Q: The target is a lipocalin family protein from Flavobacterium, possibly just one domain of it: MIPLESKWDLVKVGTVVDGVENLTDPPQNASGCRKDYLDLKLDNTATMGDYDSTISACALTETKGIYSRSHNDLTISISGTTQVSDIMNLTNKELKLKNKATGVISVYSR

The starting binder is a nanobody, numbered sequentially along its chain: EVQLVESGGGVVQPGGSLRLSCVASRIFRRLYVTAWYRQTPGNQRDWLATITYNGGTDYADSVKGRFTVSRDNAKNTVYLQMNSLRPEDTALYYCRDLLYDYWGQGTLVTVSS

The two are predicted to dock like this:
């Protein structure tokens, strides 16, 4: 069984362009700041961490909420907004999500 | 608290051009996957174009060939160049950050003779 519950670091972001995934590294991954992350805990809390790589202090903004999983649907509710993603891939090292509403693809690693 | 700020709207004659800009209110936040939408009264917001950080673009059929989305990563700004404007392009134009789902307050474009 591959656990979903982990702190997942964001390593690729993009969307589908002309039927093909167009994914890039987040710019902050080259900045010396820590990576943005999605922390999914066993108690069903979810935390999104967002580092501002454009300042020397790498200011972190955390937003907290809850998540649930139904088969390959991951639902995250943070700050009154609910987003549902397809779990496109889940391995010991990778979580790949596609947001159902926006089509944004996010790839995380641990 | 990140907000997106659109600018560049105004009144233009049919056939004219406008360039809209989108920036994050916190100058140090990166615009990553950004989309433009527009809205007329009583209707939902219509998607127009999307741009990724490395410049990948996609367009709605209704604007393809007339509108161009672009970005200047040094200025952390996304643009919408609108050419050959028509009266049906009159709308409130929004940018949206698709990664964190932020919207701006919109900038009004009016195309009339």
């Amino acid at each position: 069984m591959i656990p979903l519950e982990s702190k997942w670091d964001l390593v690729k972001v993009g969307t589908v362009v002309d039927g093909v995934e167009n994914l890039t590294d987040p710019p902050q991954n080259a900045s010396g700041c820590r990576k943005d992350y999605l922390d999914l805990k066993l108690d069903n809390t979810a935390t999104m961490g967002d580092y501002d790589s454009t300042i020397s202090a790498c200011a972190l903004t955390e937003t907290k909420g809850i998540y649930s999983r139904s088969h390959n649907d991951l639902t995250i509710s943070i700050s009154g907004t609910t987003q549902v993603s397809d779990i496109m891939n889940l391995t010991n090292k990778e979580l790949k999500l596609k947001n159902k509403a926006t089509g944004v693809i996010s790839v995380y690693s641990r | 608290e990140v907000q997106l700020v659109e600018s560049g709207g105004g009144v233009v004659q049919p056939g004219g051009s406008l360039r809209l800009s989108c920036v994050a209110s916190r100058i140090f936040r990166r615009l990553y996957v950004t989309a433009w939408y527009r809205q007329t009264p009583g209707n939902q917001r219509d998607w127009l174009a999307t741009i990724t950080y490395n410049g990948g673009t996609d367009y709605a059929d209704s604007v393809k060939g007339r509108f161009t989305v672009s970005r200047d990563n040094a200025k952390n700004t996304v643009y919408l160049q609108m050419n050959s404007l028509r009266p049906e392009d009159t709308a409130l134009y929004y940018c949206r950050d698709l990664l964190y789902d932020y919207w701006g307050q919109g900038t009004l474009v009016t195309v009339s003779s």

How does it sit?

A: Every structure and outcome here is a computed prediction, not an experimental measurement. All three binding loops touch the target. In CDR1, Arg29 forms a salt bridge with target Asp50, and Tyr32 lies against target Pro26 and Pro27. In CDR2, Tyr53 also meets that Pro27, while Asn54 hydrogen-bonds to target Asn22. In CDR3, Leu98 rests on target Thr102 and Val104, Leu99 on target Val13, and Tyr100 on target Met48 and Asp50.

Q: What does Asp101→Glu do in CDR3?

A: The calculation favors it, and it becomes the working design. Aspartate only grazes target Thr81 and Gln83. Glutamate, one carbon longer, hydrogen-bonds to target Gln83 and Asn99 and lies against Thr102. The backbones of binder Leu98 and Leu99 also gain bonds, to target Thr102 and Gln83 respectively. A few contacts elsewhere go, but the extra reach seems to anchor the loop.

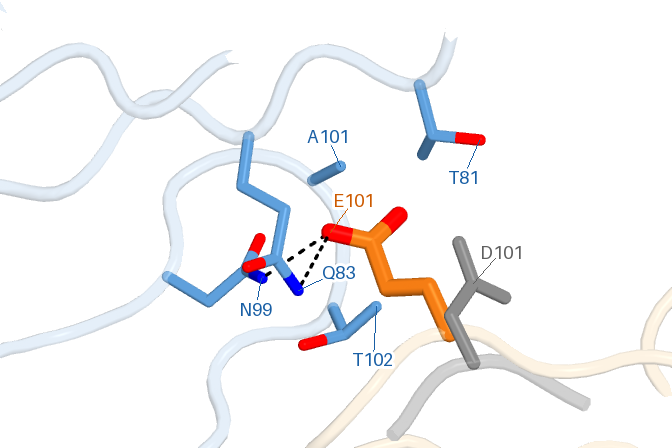
Asp101→Glu near target Gln83, Asn99 and Thr102, with the old side chain gray, the new one orange and target residues blue. The close-ups each come from a single predicted structure, whose polar contacts are dashed; the description keeps to bonds found in a majority of the models.

Q: And Phe28→Leu in CDR1?

A: The prediction is about level, so Phe28 stays. In the working design the ring only brushes target Ser53, and leucine only brushes target Asp52. Such light contact probably leaves little to gain or lose.

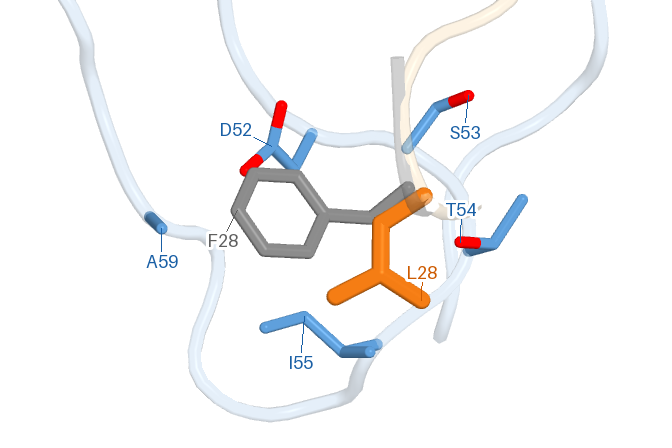
Phe28→Leu beside target Asp52, Ser53 and Thr54.

Q: How does Leu98→Asp fare in CDR3?

A: It is disfavored and dropped. Aspartate keeps the backbone bond to target Thr102 but loses leucine's contact with target Val104, and the neighboring binder Leu99 loses its bond to target Gln83. A short, charged group is likely a poor partner for valine's nonpolar surface.

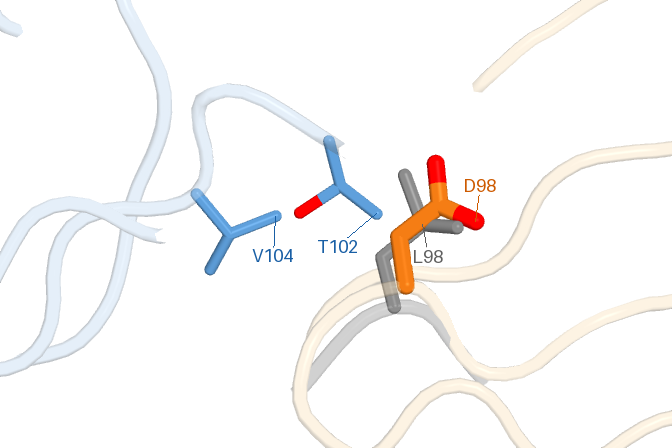
Leu98→Asp with target Thr102 and Val104.

Q: What about Tyr100→Lys, two residues along?

A: The calculation has no real preference, and tyrosine remains. Lysine gives up contact with target Met48 and forms a salt bridge with target Asp50. The two may roughly cancel, since an exposed ion pair must compete with water.

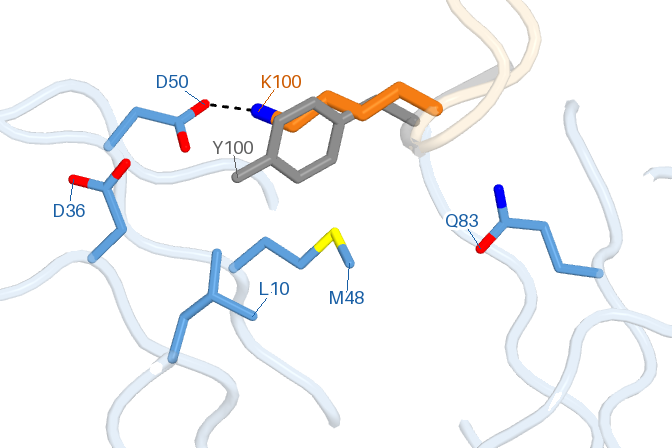
Tyr100→Lys near target Asp36, Met48 and Asp50.

Q: What comes of Thr52→Val + Gly56→Ala in CDR2?

A: This pair is favored and carried forward. Valine, like threonine, only skims the target around Thr15, and alanine makes no lasting contact where glycine grazed target Asn22. Some contacts even disappear, including the bond from binder Asn54 to that asparagine. The contacts don't explain the gain, and neither edit can be credited alone.

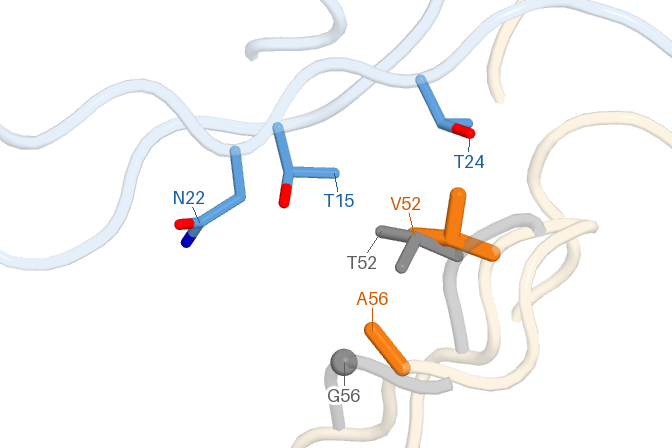
Thr52→Val + Gly56→Ala near target Thr15, Asn22 and Thr24.

Q: And Arg96→Ile + Tyr102→Thr, at the ends of CDR3?

A: They are strongly disfavored, leaving no reliable placement of the binder, and both are discarded. Binder Arg96 only grazes target Ala101 and Thr102, and binder Tyr102 only grazes target Thr81. They may support the loop's shape, though either edit could be responsible.

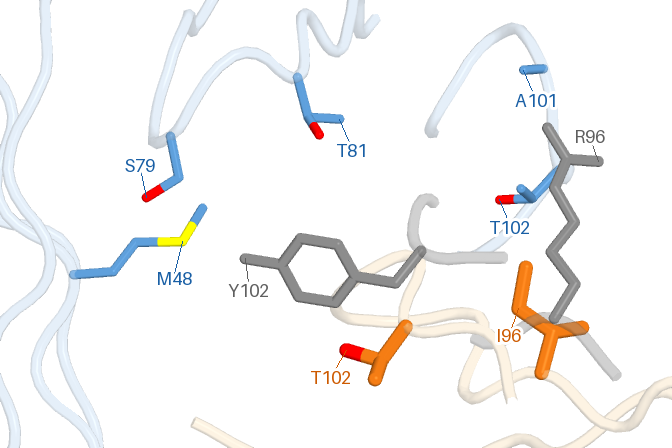
Arg96→Ile + Tyr102→Thr with target Thr81, Ala101 and Thr102.

Q: What happens with Tyr100→Ile?

A: The calculation disfavors it heavily, so Tyr100 is kept. Isoleucine still touches target Met48, but the backbone bond this position now makes to target Gln83 is lost. Since unbranched lysine was tolerated earlier, branching next to the backbone may be the difficulty.

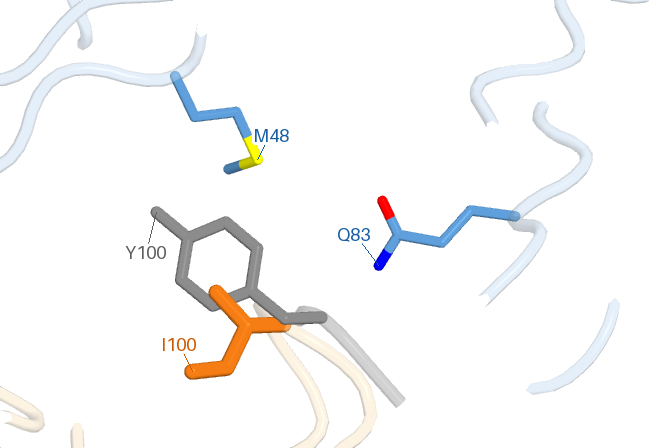
Tyr100→Ile beside target Met48 and Gln83.

Q: How about Tyr32→Pro in CDR1?

A: It is neither favored nor disfavored, and the working design stands. Tyrosine touches target Leu10, Pro26 and Pro27 and hydrogen-bonds to Asp36. Proline keeps only the target's Pro27 and adds Val13. The binder shifts and CDR2 picks up contacts with target Asn22 and Thr24, perhaps offsetting the losses.

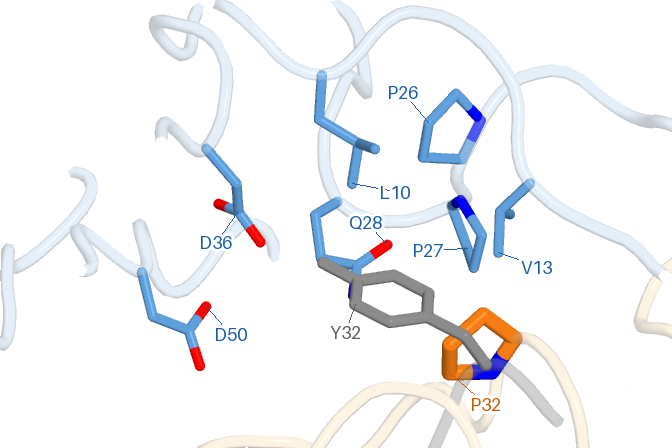
Tyr32→Pro among target Leu10, Val13, Pro26, Pro27 and Asp36.

Q: What does Leu99→Phe bring to CDR3?

A: A design the calculation favors, which becomes the working design. Leucine here touches target Val104, whereas phenylalanine spreads across target Leu10, Val13 and Met48 and keeps the backbone bond to Gln83. Binder Tyr32 and Val33 gain contacts along the target strand from Val13 to Thr15. The broad ring probably covers this hydrophobic patch more fully.

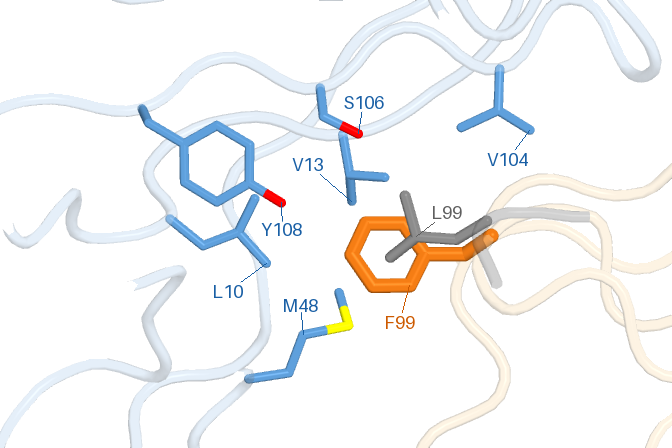
Leu99→Phe with target Leu10, Val13, Met48 and Val104.

Q: And Leu98→Thr next door?

A: That is sharply disfavored and not kept. No dependable binding arrangement emerges, so there are no new contacts to compare. Threonine is shorter and more polar than leucine and, like aspartate, may be unable to cover target Val104.

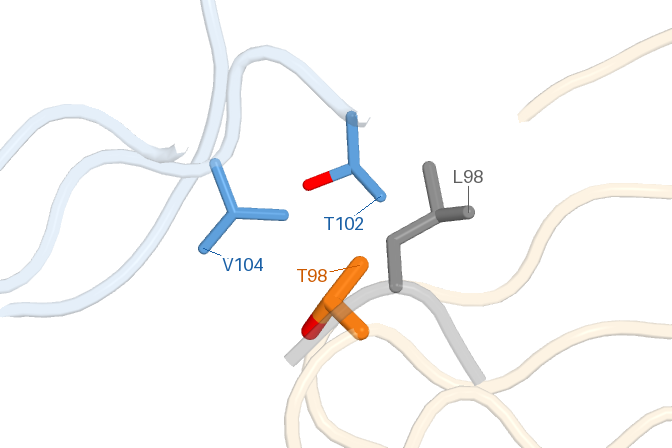
Leu98→Thr laid onto the earlier design's pose, by target Thr102 and Val104.

Q: What about Leu98→Met + Glu101→Ile?

A: Together they are disfavored by a wide margin and set aside. Methionine holds on to target Thr102 but misses Val104. Isoleucine lies against target Thr81, Gln83 and Thr102 but cannot make glutamate's hydrogen bonds, and binder Phe99 loses its backbone bond to target Gln83. Both edits remove contacts, so their shares are unclear.

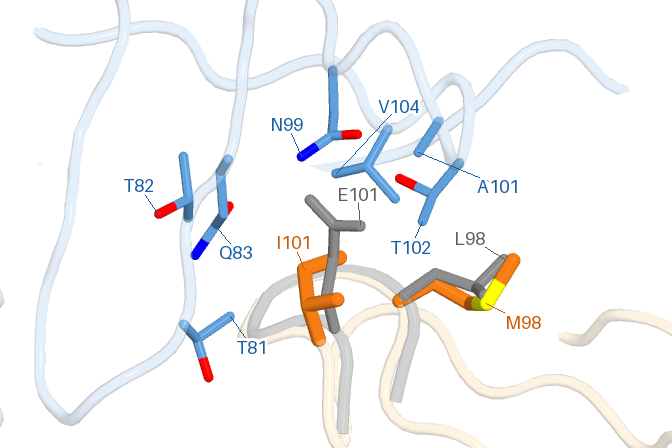
Leu98→Met + Glu101→Ile near target Gln83, Asn99, Thr102 and Val104.

Q: How does Tyr53→Leu do in CDR2?

A: It comes out about even, and Tyr53 stays. Leucine preserves the contact with target Pro27 and adds Thr24, while binder Tyr32 loses touch with that proline. Nonpolar contact seems sufficient here, with or without an aromatic ring.

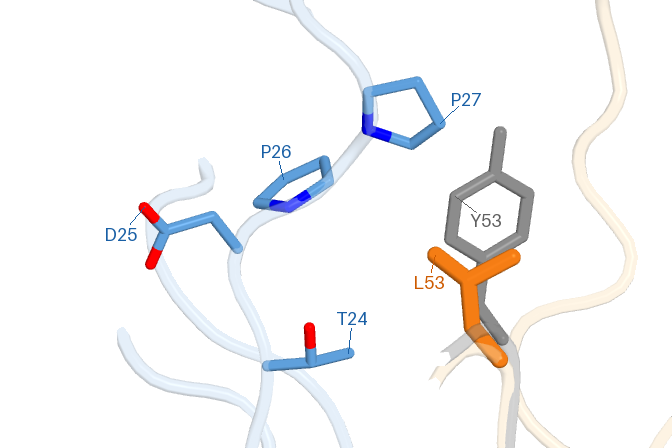
Tyr53→Leu alongside target Thr24 and Pro27.

Q: And Glu101→Leu by itself?

A: The calculation disfavors it, so glutamate is retained. Leucine rests on target Thr81 and Gln83 without hydrogen-bonding to Gln83 or Asn99. The backbone bonds from binder Leu98 and Phe99 vanish too. With aspartate also less favored, this position appears to need both reach and a hydrogen-bonding tip.

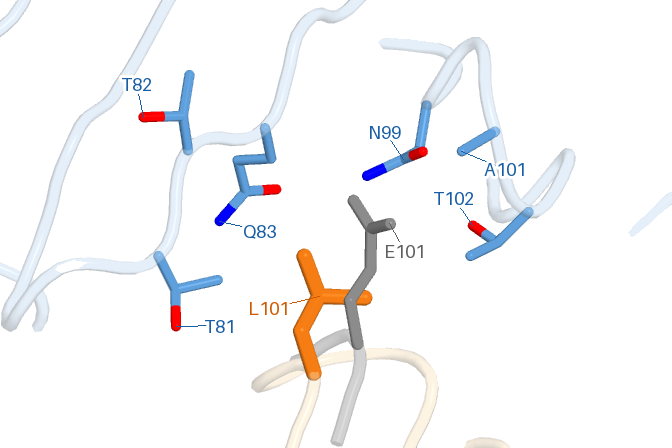
Glu101→Leu near target Thr81, Gln83 and Asn99.

Q: What does Tyr32→Pro do with Phe99 in place?

A: Here it is favored, and it joins the working design. Proline sits against target Val13, Pro27 and Gln28, giving up tyrosine's contacts with Leu10, Pro26 and Asp36. Binder Tyr100 also reaches target Gln28. Only Phe99 distinguishes this from the earlier attempt. Its ring already covers target Leu10, which may make the bulky tyrosine dispensable.

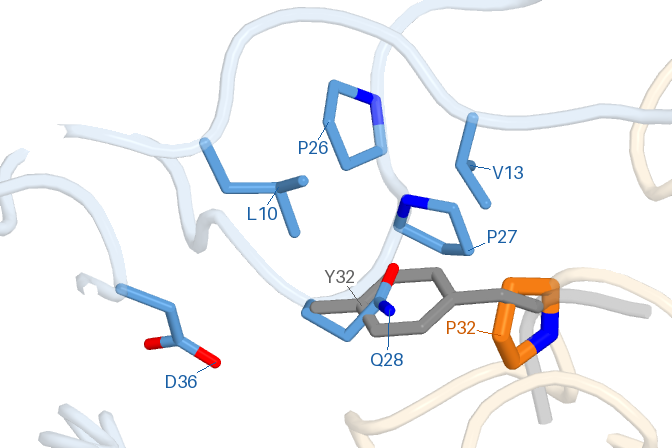
Tyr32→Pro with target Leu10, Val13, Pro27 and Gln28.

Q: What follows from Tyr53→Arg + Leu98→Phe?

A: The design is strongly disfavored, has no trustworthy pose and is dropped. Arginine would bring charge to target Pro27, and phenylalanine would add bulk at target Thr102 and Val104. Either might disrupt the fit.

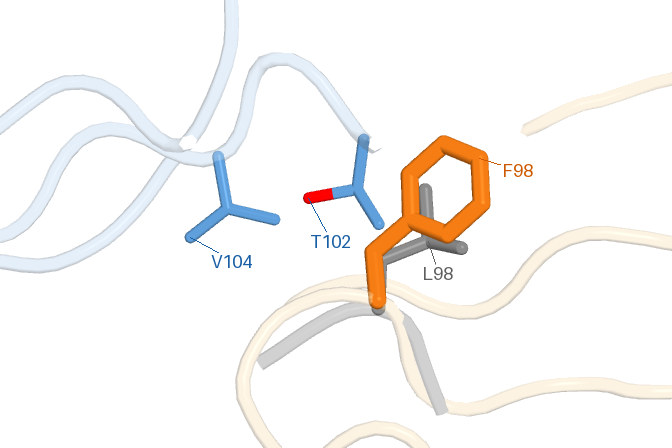
Leu98→Phe laid onto the earlier design's pose, beside target Thr102 and Val104.

Q: And Val52→Arg + Phe99→Leu?

A: The calculation disfavors this pair markedly, and neither is adopted. Arginine hydrogen-bonds to target Thr15, which valine only skims. Leucine keeps the backbone bond to target Gln83 but leaves Leu10 and Val13 uncovered, and the binder shifts. Losing the ring plausibly matters, given the earlier preference for Phe99, but arginine may contribute too.

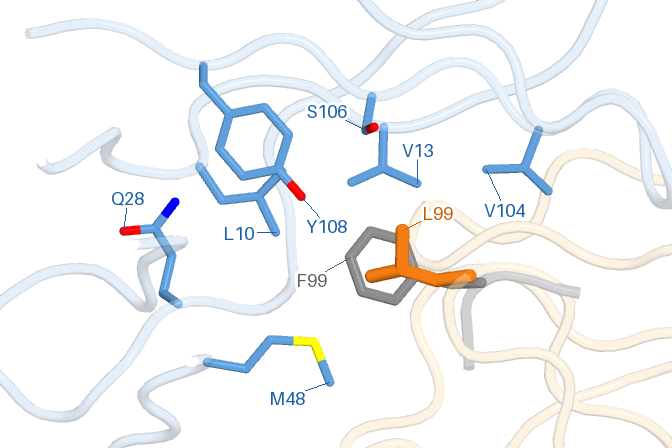
Phe99→Leu near target Leu10, Val13 and Met48.

Q: How does Asn54→Glu turn out in CDR2?

A: It is disfavored, and Asn54 remains. Asparagine, again bonded to target Asn22 in the working design, also rests on Thr24. Glutamate moves the bond to that threonine. The new partner may be a poorer one, or negative charge may be unwelcome near target Asp18 and Asp25.

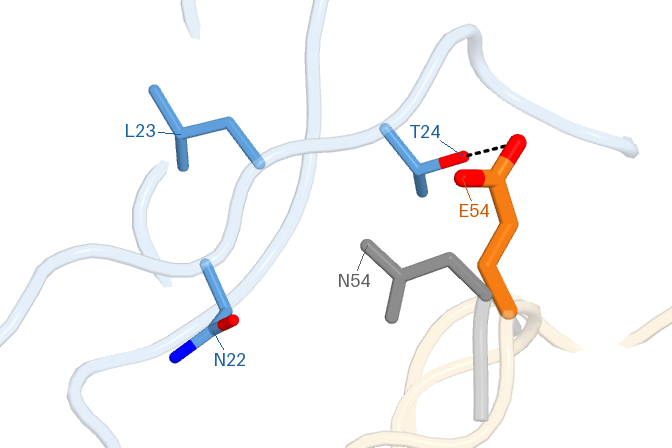
Asn54→Glu by target Asn22, Leu23 and Thr24.

Q: What about Thr34→Ala + Thr57→Ala, in CDR1 and CDR2?

A: The calculation favors them, and both are carried forward. Position 34 has no stable target contact before or after, and position 57 just brushes target Val17 either way. Binder Pro32 loses contact with target Val13. The interface offers no explanation, and the two effects cannot be separated.

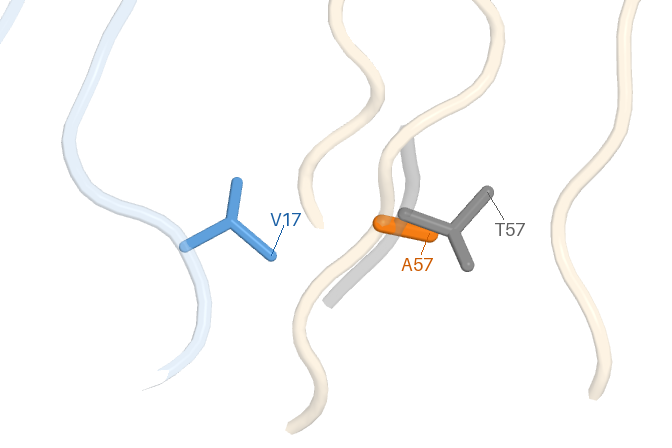
Thr57→Ala next to target Val17.

Q: And Arg29→Tyr in CDR1?

A: The outcome is essentially unchanged, so Arg29 stays. Tyrosine makes no lasting contact, but binder Arg26 takes over the salt bridge with target Asp50. That substitute may be why the loss costs so little.

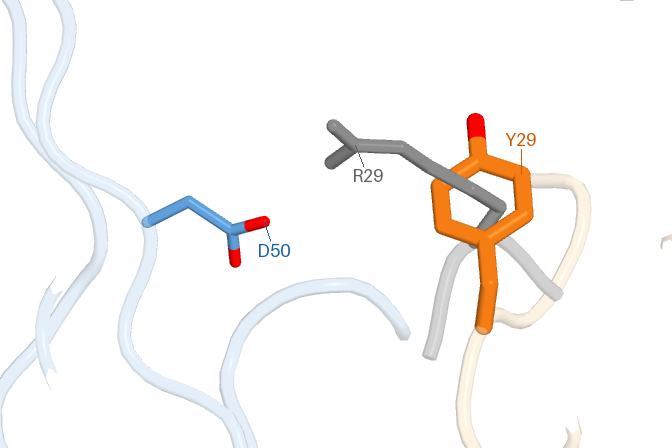
Arg29→Tyr near target Asp50.

Q: Which design is best overall?

A: The one carrying Tyr32→Pro + Thr34→Ala + Thr52→Val + Gly56→Ala + Thr57→Ala + Leu99→Phe + Asp101→Glu. The calculation strongly favors it over the start and models its interface with confidence.

Its sequence is: EVQLVESGGGVVQPGGSLRLSCVASRIFRRLPVAAWYRQTPGNQRDWLATIVYNGAADYADSVKGRFTVSRDNAKNTVYLQMNSLRPEDTALYYCRDLFYEYWGQGTLVTVSS

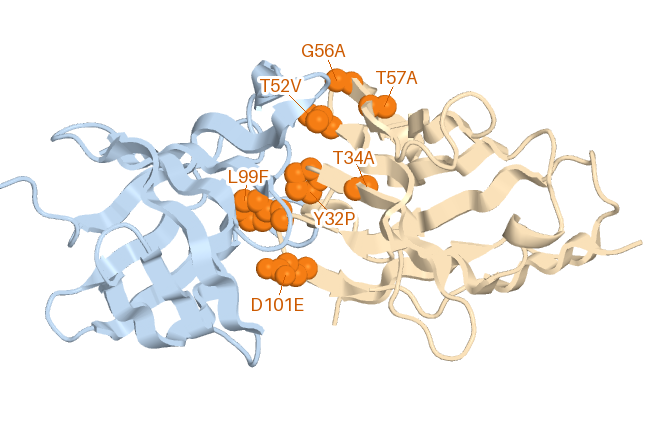
The whole final complex, with the target pale blue, the binder pale orange and side chains that differ from the start as orange spheres.

Q: What does this target want from a binder?

A: The predictions chiefly favor a well-fitted CDR3. That means leucine at 98 against target Thr102 and Val104, phenylalanine at 99 over target Leu10 and Val13, and glutamate at 101 reaching target Gln83 and Asn99. Backbone bonds from binder 98 and 99 accompany this arrangement.

Around it, they favor Pro32 against target Pro27 and Gln28 once Phe99 is present, and neutral Asn54 by target Asn22. Valine at 52 and alanines at 34, 56 and 57 are favored only as the pairs tried. Binder positions 28, 29 and 53 tolerate some change, although an arginine pairs with target Asp50 even when Arg29 is replaced.

The predictions argue against short polar side chains at binder position 98, isoleucine at 100, nonpolar ones at 101, glutamate at 54, and replacing Arg96 and Tyr102 together.